Substitutions in a minibinder against an Archangiaceae DUF3806 domain-containing protein

The target is a DUF3806 domain-containing protein from Archangiaceae.

Target sequence: MQLRLKYPPTPEAAPKHAALCVCAALLLNDIELDYSVESLELLDGLLDRLHRDGVPAEQVAEVLFAFGCYVGEVFVRHAGAGWCRTEGTSMEGVTGFPLLIQLGPQRYCNPLGKVFKRLAEGGEHALPSFYALFSRREAPARDFLYDRH

Starting binder: LAERLRGKSFAEQWRIVFEYFREVLPDEDDPEGSIFIFEMLDGEYVRLDLNTLEVRKYDSLAEIQ

Predicted complex (target, then binder):
Amino acid sequence: MQLRLKYPPTPEAAPKHAALCVCAALLLNDIELDYSVESLELLDGLLDRLHRDGVPAEQVAEVLFAFGCYVGEVFVRHAGAGWCRTEGTSMEGVTGFPLLIQLGPQRYCNPLGKVFKRLAEGGEHALPSFYALFSRREAPARDFLYDRH
Amino acid sequence: LAERLRGKSFAEQWRIVFEYFREVLPDEDDPEGSIFIFEMLDGEYVRLDLNTLEVRKYDSLAEIQ
């Protein structure tokens, strides 16, 4: 699947991708995505609608990328996380996505991948649960917080 | 933009809006990075304020600055 992104898929541009998501949600649905943790339920509802409608990911892949960047921005703002490139991390070659959220030393999560799974596989990949799981301050030191299943 | 969206499905409207964004322009008076100015394919400009979640439309960049 080839993405036609308006901005590079980089840590520096991730906030711009998230802003596209926020702007589009306001323009299309009057949905206020305010970067709160609670707003993840609103975004999850948009993904649920796409899932229920049977939308293939390739039809909306650039939208899903921006949704993932929005989720990542919620982590950055509320979980003390940061964006990092997948290349050069222990996750290189494990995930096909160019960006990860870093939660601590060797602790990562993949909001881009989660959004694609939410569309494809449904409610078992709900965004509020994803955030609750990975935002924990006392997560086990040995666990990759990346969903490998 | 409204005409391009008329009659389209939920998924198509989201896809079309993303295609309609052309460029995000910097706002030199916004050191916090909370203001986003989107240039649209039809020559309109959309200003998003992340602090207030206000979206305002303009016909030219001069009206914003």

Every structure and binding outcome here is a computed prediction, and none has been checked by experiment.

The first variant combines p.Phe18His and p.Leu53Glu. Binder Phe18, on the helix, rests against target Leu20, Ala24, Glu62, Val63 and Ala66, while binder Leu53, on the fourth strand, meets target Glu32, Leu33 and Asp34. Given these substitutions, the binder is predicted to bind far worse than the starting design, which remains the current lead. No reliable pose emerges. Histidine may be too polar for its site, and glutamate may repel the acidic loop.

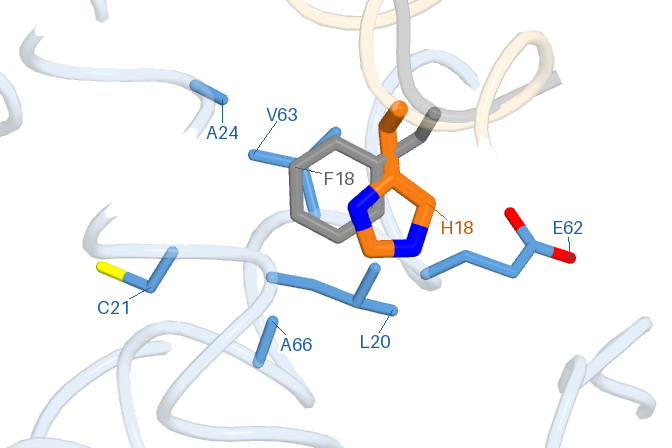
The p.Phe18His site with target Leu20, Ala24, Glu62, Val63 and Ala66, showing the old side chain in gray, the new one in orange and target residues in blue. In every panel, a dashed line is a polar contact in that particular model; a bond that most other predictions lack is treated as absent in the text.

Next come p.Gln13Val, p.Leu48Tyr and p.Val55Leu. Binder Gln13 grazes target Leu28; on the sheet, binder Leu48 contacts target Val22 and Cys23, and binder Val55 contacts target Leu26. The result is expected to be a much poorer binder than the current lead. The model cannot place it with confidence. Enlarging two sheet residues could crowd the target helix, but no single substitution can be blamed.

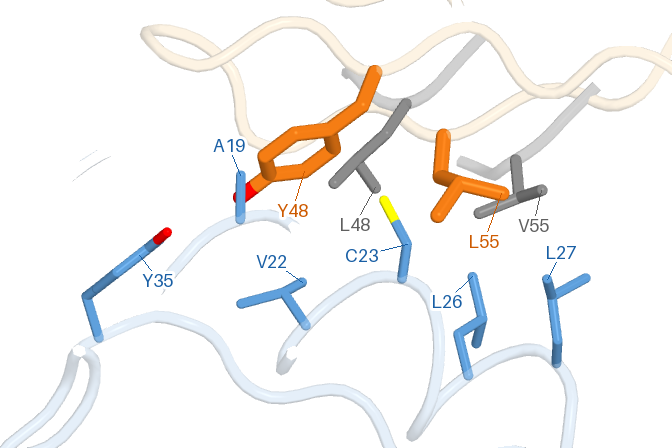
The p.Leu48Tyr and p.Val55Leu sites with target Val22, Cys23, Leu26 and Leu27.

The following variant carries only p.Phe18Met, replacing the ring that spans target Leu20, Ala24, Glu62, Val63 and Ala66. Predicted affinity decreases relative to the current lead. Methionine keeps only target Leu20 and Val63. Hydrophobicity alone appears insufficient, probably because a slender chain cannot cover what a broad ring does.

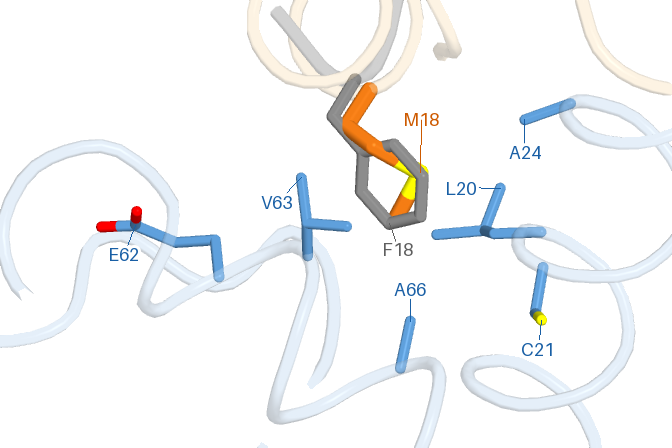
The p.Phe18Met site with target Leu20, Ala24, Glu62, Val63 and Ala66.

Now take p.Leu25Phe, p.Leu53Met and p.Lys57Glu. Binder Leu25 has no stable contact, Leu53 lies against target residues Glu32 to Asp34, and Lys57 brushes target Leu27. In the model, this variant performs about on par with the current lead, which is retained. Met53 keeps the same partners and the other two remain peripheral, though binder Phe36 loses target Lys16. Methionine seems an acceptable stand-in for leucine here.

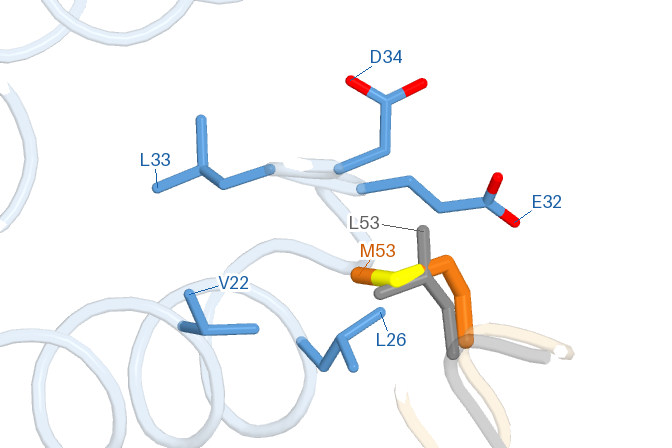
The p.Leu53Met site with target Glu32, Leu33 and Asp34.

Another variant combines p.Phe18Asn, p.Leu48Val and p.Val55Met. The original binder residues contact the target patch around Leu20 and Val63, target Val22 and Cys23, and target Leu26, respectively. Relative to the current lead, the set is predicted to disfavor complex formation. The pose shifts: Asn18 retains only target Glu62 and Val63, Val48 hardly reaches target Cys23, and Met55 moves to target Val22 and Cys23. Backbone hydrogen bonds from binder Glu19 and Val24 to target Lys6 and Tyr7 disappear. New contacts with target Arg4 and Leu27 apparently do not compensate.

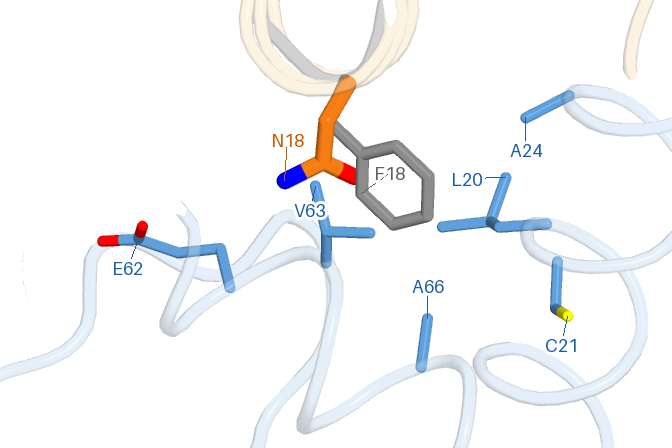
The p.Phe18Asn site with target Leu20, Ala24, Glu62, Val63 and Ala66.

Then come p.Phe36Trp, p.Val46Tyr and p.Leu53Met, all on the sheet. Binder Phe36 touches target Lys16 and Ala19, Val46 skims target Cys23, and Leu53 meets the target's acidic loop. This binder is predicted to outperform the current lead and replaces it. Trp36 extends to target Pro15, Tyr46 reaches target Leu27, and Met53 keeps the loop contacts, while binder Val17 loses target Ala24. Wider coverage by the larger aromatics is a plausible reason, although neither is tested alone.

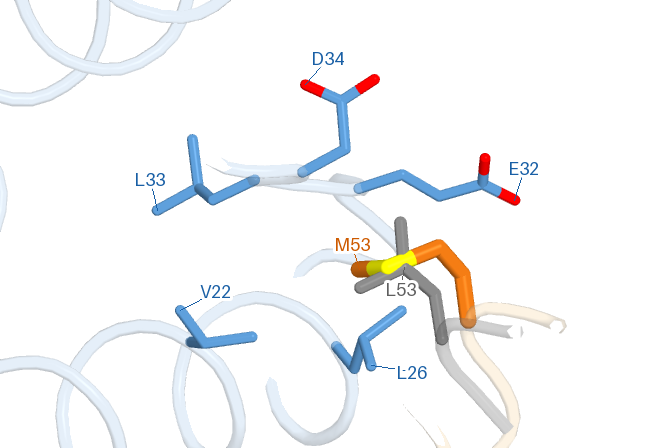
The p.Leu53Met site with target Val22, Leu26, Glu32, Leu33 and Asp34.

On that background, consider p.Phe10Trp with p.Leu48Val. Binder Phe10, on the helix, sits against target Leu46, Arg49 and Leu50, and binder Leu48 touches target Val22. With this pair, the binder is expected to bind far worse. Trp10 keeps its partners and even adds a hydrogen bond to target Asn29, while Val48 switches to target Cys23. However, binder Leu5 loses target Leu28, and binder Val24 loses its packing and backbone bond with target Tyr7. Both variants containing Val48 lose Tyr7, which casts suspicion on the shorter side chain without proving it responsible.

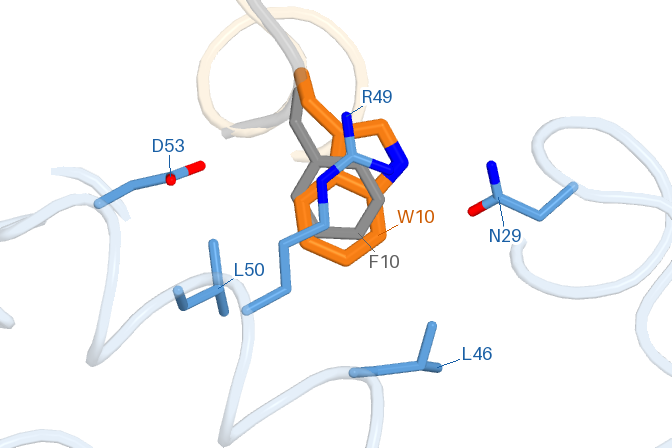
The p.Phe10Trp site with target Asn29, Leu46, Arg49 and Leu50.

The next set is p.Leu1Val, p.Phe18Lys and p.Tyr46Phe. Binder Leu1 is at the fringe of target Leu27, Tyr46 lies against that same residue, and Phe18 covers target Leu20, Ala24, Val63 and Ala66. This is predicted to be a far poorer binder than the current lead, and it has no dependable pose. Putting a charge into the hydrophobic site at position 18 is the most plausible cause, though the other substitutions may contribute.

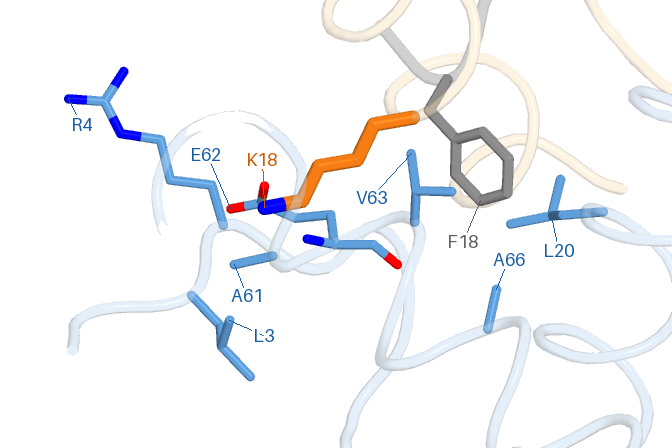
The p.Phe18Lys variant laid onto the earlier design's pose, with target Leu20, Glu62, Val63 and Ala66.

A single substitution, p.Met53His, replaces the binder side chain lying along target Glu32, Leu33 and Asp34. Computed affinity drops relative to the current lead. His53 finds no lasting contact, binder Trp36 loses target Pro15, and binder Leu50 loses target Tyr35. Despite its acidic residues, this loop seems to prefer a flexible nonpolar partner, perhaps because of target Leu33.

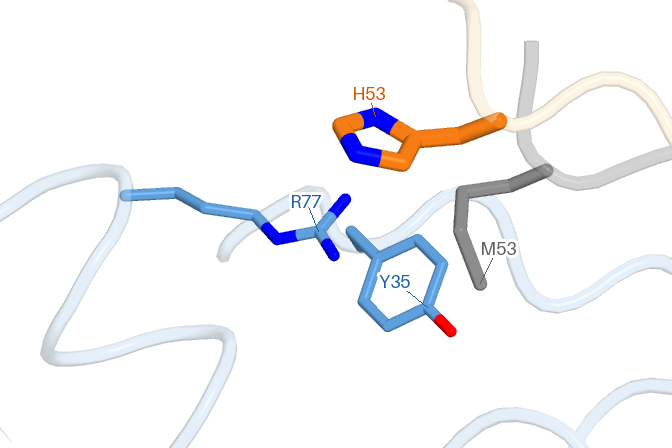
The p.Met53His site with target Tyr35 and Arg77, with the old binder laid onto the new pose.

Back on the helix are p.Glu12His and p.Val17Tyr. Binder Glu12 hydrogen bonds to target Gln59, and binder Val17 touches target Leu28. The variant is predicted to perform much like the current lead, which stays. His12 makes no persistent contact, while Tyr17 trades target Leu28 for Leu20, Cys23, Ala24 and Leu27. The added packing may offset the lost bond, or neither may matter much.

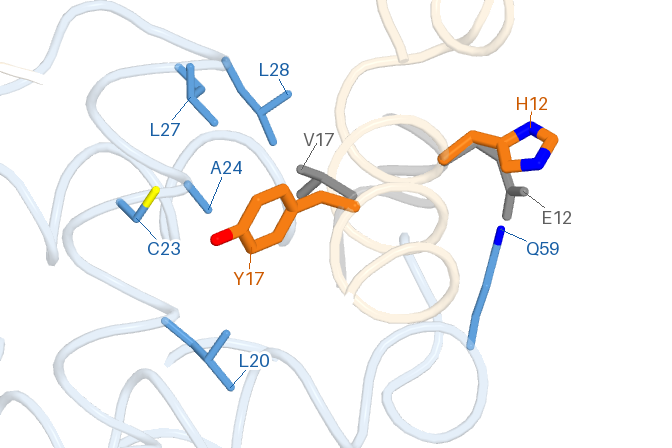
The p.Val17Tyr and p.Glu12His sites with target Leu20, Cys23, Ala24, Leu27, Leu28 and Gln59.

Now p.Val55Leu is tried alone, at a binder position contacting target Cys23 and Leu26. In the prediction it favors complex formation, and the variant becomes the current lead. Leu55 keeps both partners and adds target Leu27. Binder Leu1 also picks up target Leu27 and binder Val17 regains target Ala24, although the bond to target Gln59 goes. The longer side chain probably fills this hydrophobic surface better. The same substitution appeared in the second variant, so a poor combination need not condemn each of its parts.

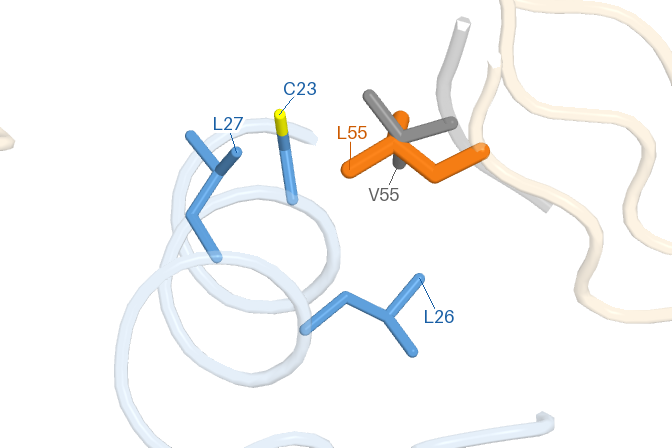
The p.Val55Leu site with target Cys23, Leu26 and Leu27.

Next are p.Phe21Trp, p.Met40Gln and p.Leu55Ser. Binder Phe21, in the loop after the helix, makes a backbone hydrogen bond to target Lys6 and contacts Lys6, Leu20, Cys23 and Ala24. Binder Met40 grazes target Cys23 and Leu27, and Leu55 covers target Cys23, Leu26 and Leu27. As modelled, this binder falls far short of the current lead. The pose moves, and binder positions 19 and 21 lose their backbone bonds to target Lys6. Ser55 keeps only target Cys23, and binder Val17 and Phe18 lose target Ala24. Gln40 bonds to the backbone of target Leu27, but this and other new contacts seem a poor exchange for the lost packing and bonds.

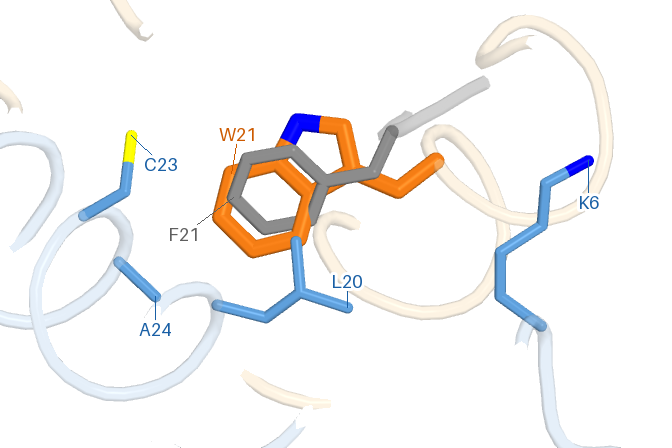
The p.Phe21Trp site with target Lys6, Leu20, Cys23 and Ala24.

Then consider p.Glu23Arg and p.Leu50Ile. Binder Glu23, on the first strand, contacts target Tyr7, and binder Leu50, in a loop, contacts target Tyr35. With both, the binder is predicted to bind better, and they are carried forward into the current lead. Arg23 only brushes target Tyr7, while Ile50 keeps target Tyr35. Elsewhere, binder Met53 gains target Leu26, the bond from binder Glu12 to target Gln59 returns, and binder Leu1 loses target Leu27. The substituted residues' own contacts do not explain the gain.

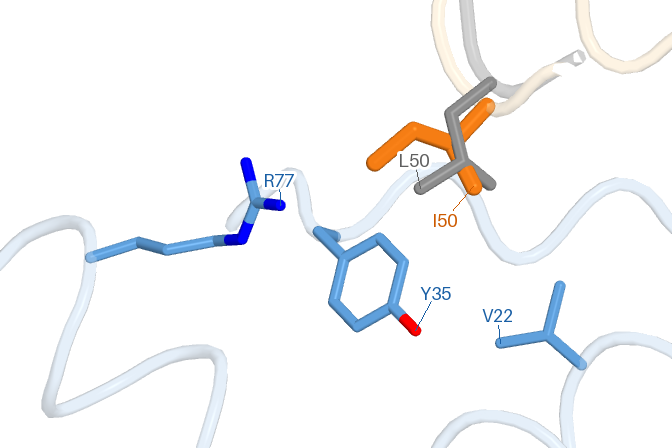
The p.Leu50Ile site with target Val22, Tyr35 and Arg77.

The following variant has p.Leu1Ile, p.Arg23Phe and p.Met53Asn. Binder Leu1 and Arg23 lightly touch target Leu27 and Tyr7, respectively, while Met53 bridges target Leu26 and the acidic loop. It is expected to be a much weaker binder than the current lead. Ile1 has no stable contact and Phe23 stays marginal. Asn53 keeps target Leu26 and bonds to the backbone of target Leu33, but gives up packing along the loop. Binder Phe18, Val24 and Leu55 also shed contacts. This fits a nonpolar preference at position 53, without isolating it.

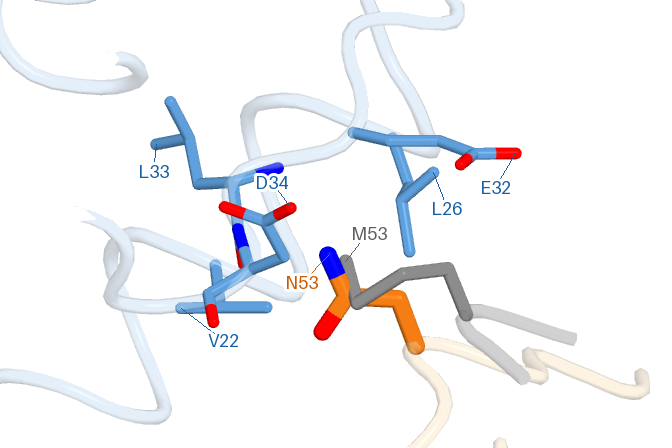
The p.Met53Asn site with target Leu26, Glu32, Leu33 and Asp34.

Another pairing is p.Phe21Trp with p.Tyr46His. Binder Phe21 bonds through its backbone to target Lys6 and rests on target Leu20, Cys23 and Ala24, while binder Tyr46 touches target Leu27. Predicted affinity falls sharply relative to the current lead. Trp21 keeps the bond and target Leu20, but exchanges Cys23 and Ala24 for packing against Lys6 and Tyr7. His46 still touches target Leu27. In both Trp21 variants, binder Phe18 loses target Ala24, suggesting that the larger ring disturbs its neighbor, though other substitutions accompany it each time.

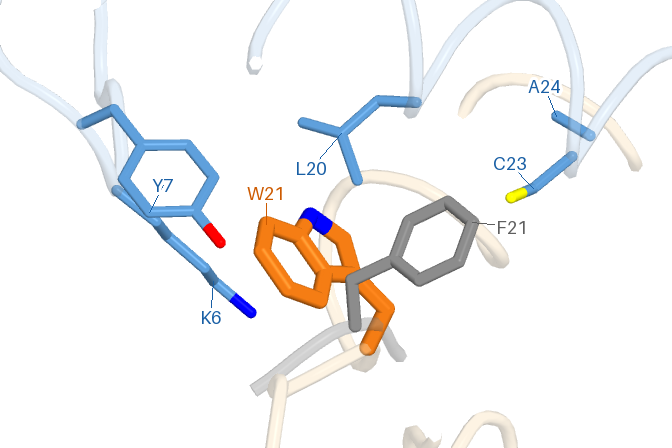
The p.Phe21Trp site with target Lys6, Tyr7, Leu20, Cys23 and Ala24.

Now take p.Arg15Ile, p.Arg23Ala and p.Asp27Leu. Binder Arg15 skims target Gln59 and Val63, Arg23 skims target Tyr7, and Asp27 has no steady partner. The variant is predicted to perform on par with the current lead and is not adopted. Ile15 settles against target Gln59 and Val60, while the other two remain peripheral. Binder Val24 gains target Lys16, but binder Glu12 loses its hydrogen bond and Phe18 loses target Cys21. These edge positions appear tolerant, and arginine at 23 seems dispensable.

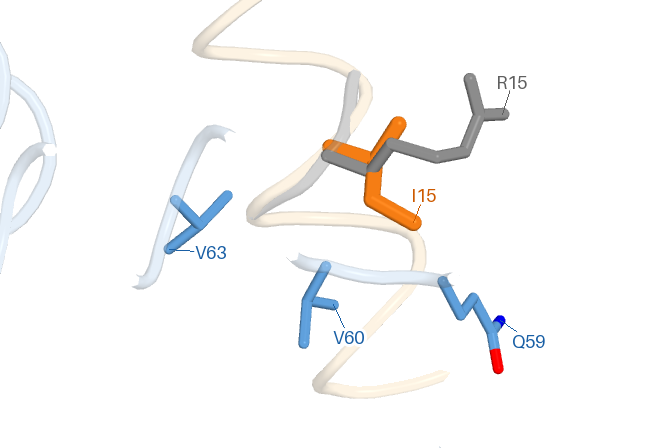
The p.Arg15Ile site with target Gln59, Val60 and Val63.

The best design overall carries p.Glu23Arg, p.Phe36Trp, p.Val46Tyr, p.Leu50Ile, p.Leu53Met and p.Val55Leu. It is predicted to bind far better than the start, with a confidently modelled interface.

Final binder: LAERLRGKSFAEQWRIVFEYFRRVLPDEDDPEGSIWIFEMLDGEYYRLDINTMELRKYDSLAEIQ

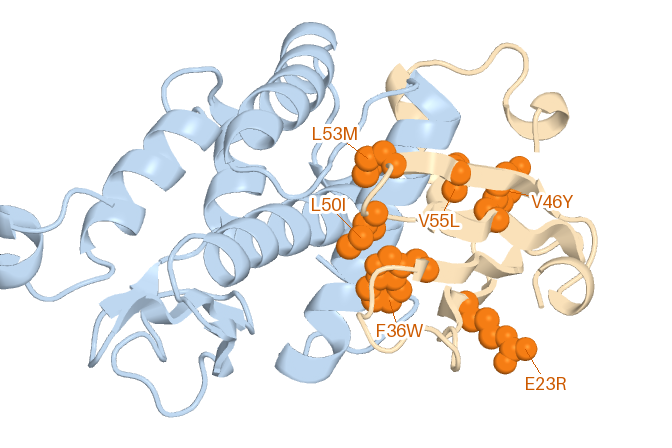
The whole final complex, with the target in pale blue, the binder in pale orange and side chains that differ from the start as orange spheres.

For this target, the predictions favor aromatic anchors on the binder helix: Phe10 against target Leu46, Arg49 and Leu50, Trp14 among target Ala24, Ala25, Leu28, Val63 and Phe67, and Phe18 across target Leu20, Val63 and Ala66. Phe18 has the most direct support, since even methionine is predicted to weaken binding; Trp14 is never varied, so its role is inferred from contacts. The predictions also favor keeping binder Phe21 and the backbone bonds from positions 19, 21 and 24 to target Lys6 and Tyr7.

On the sheet, they favor nonpolar coverage of the target helix from Pro15 to Leu27, using large aromatics at binder positions 36, 38 and 46 and leucines at 48 and 55. Methionine or leucine suits position 53, with Ile50 beside target Tyr35. They argue against polar or charged residues at binder positions 18 and 53 and, less firmly because those variants are combinations, against tryptophan at 10 or 21, valine or tyrosine at 48, and serine at 55. A new hydrogen bond is not expected to make up for lost packing at these sites.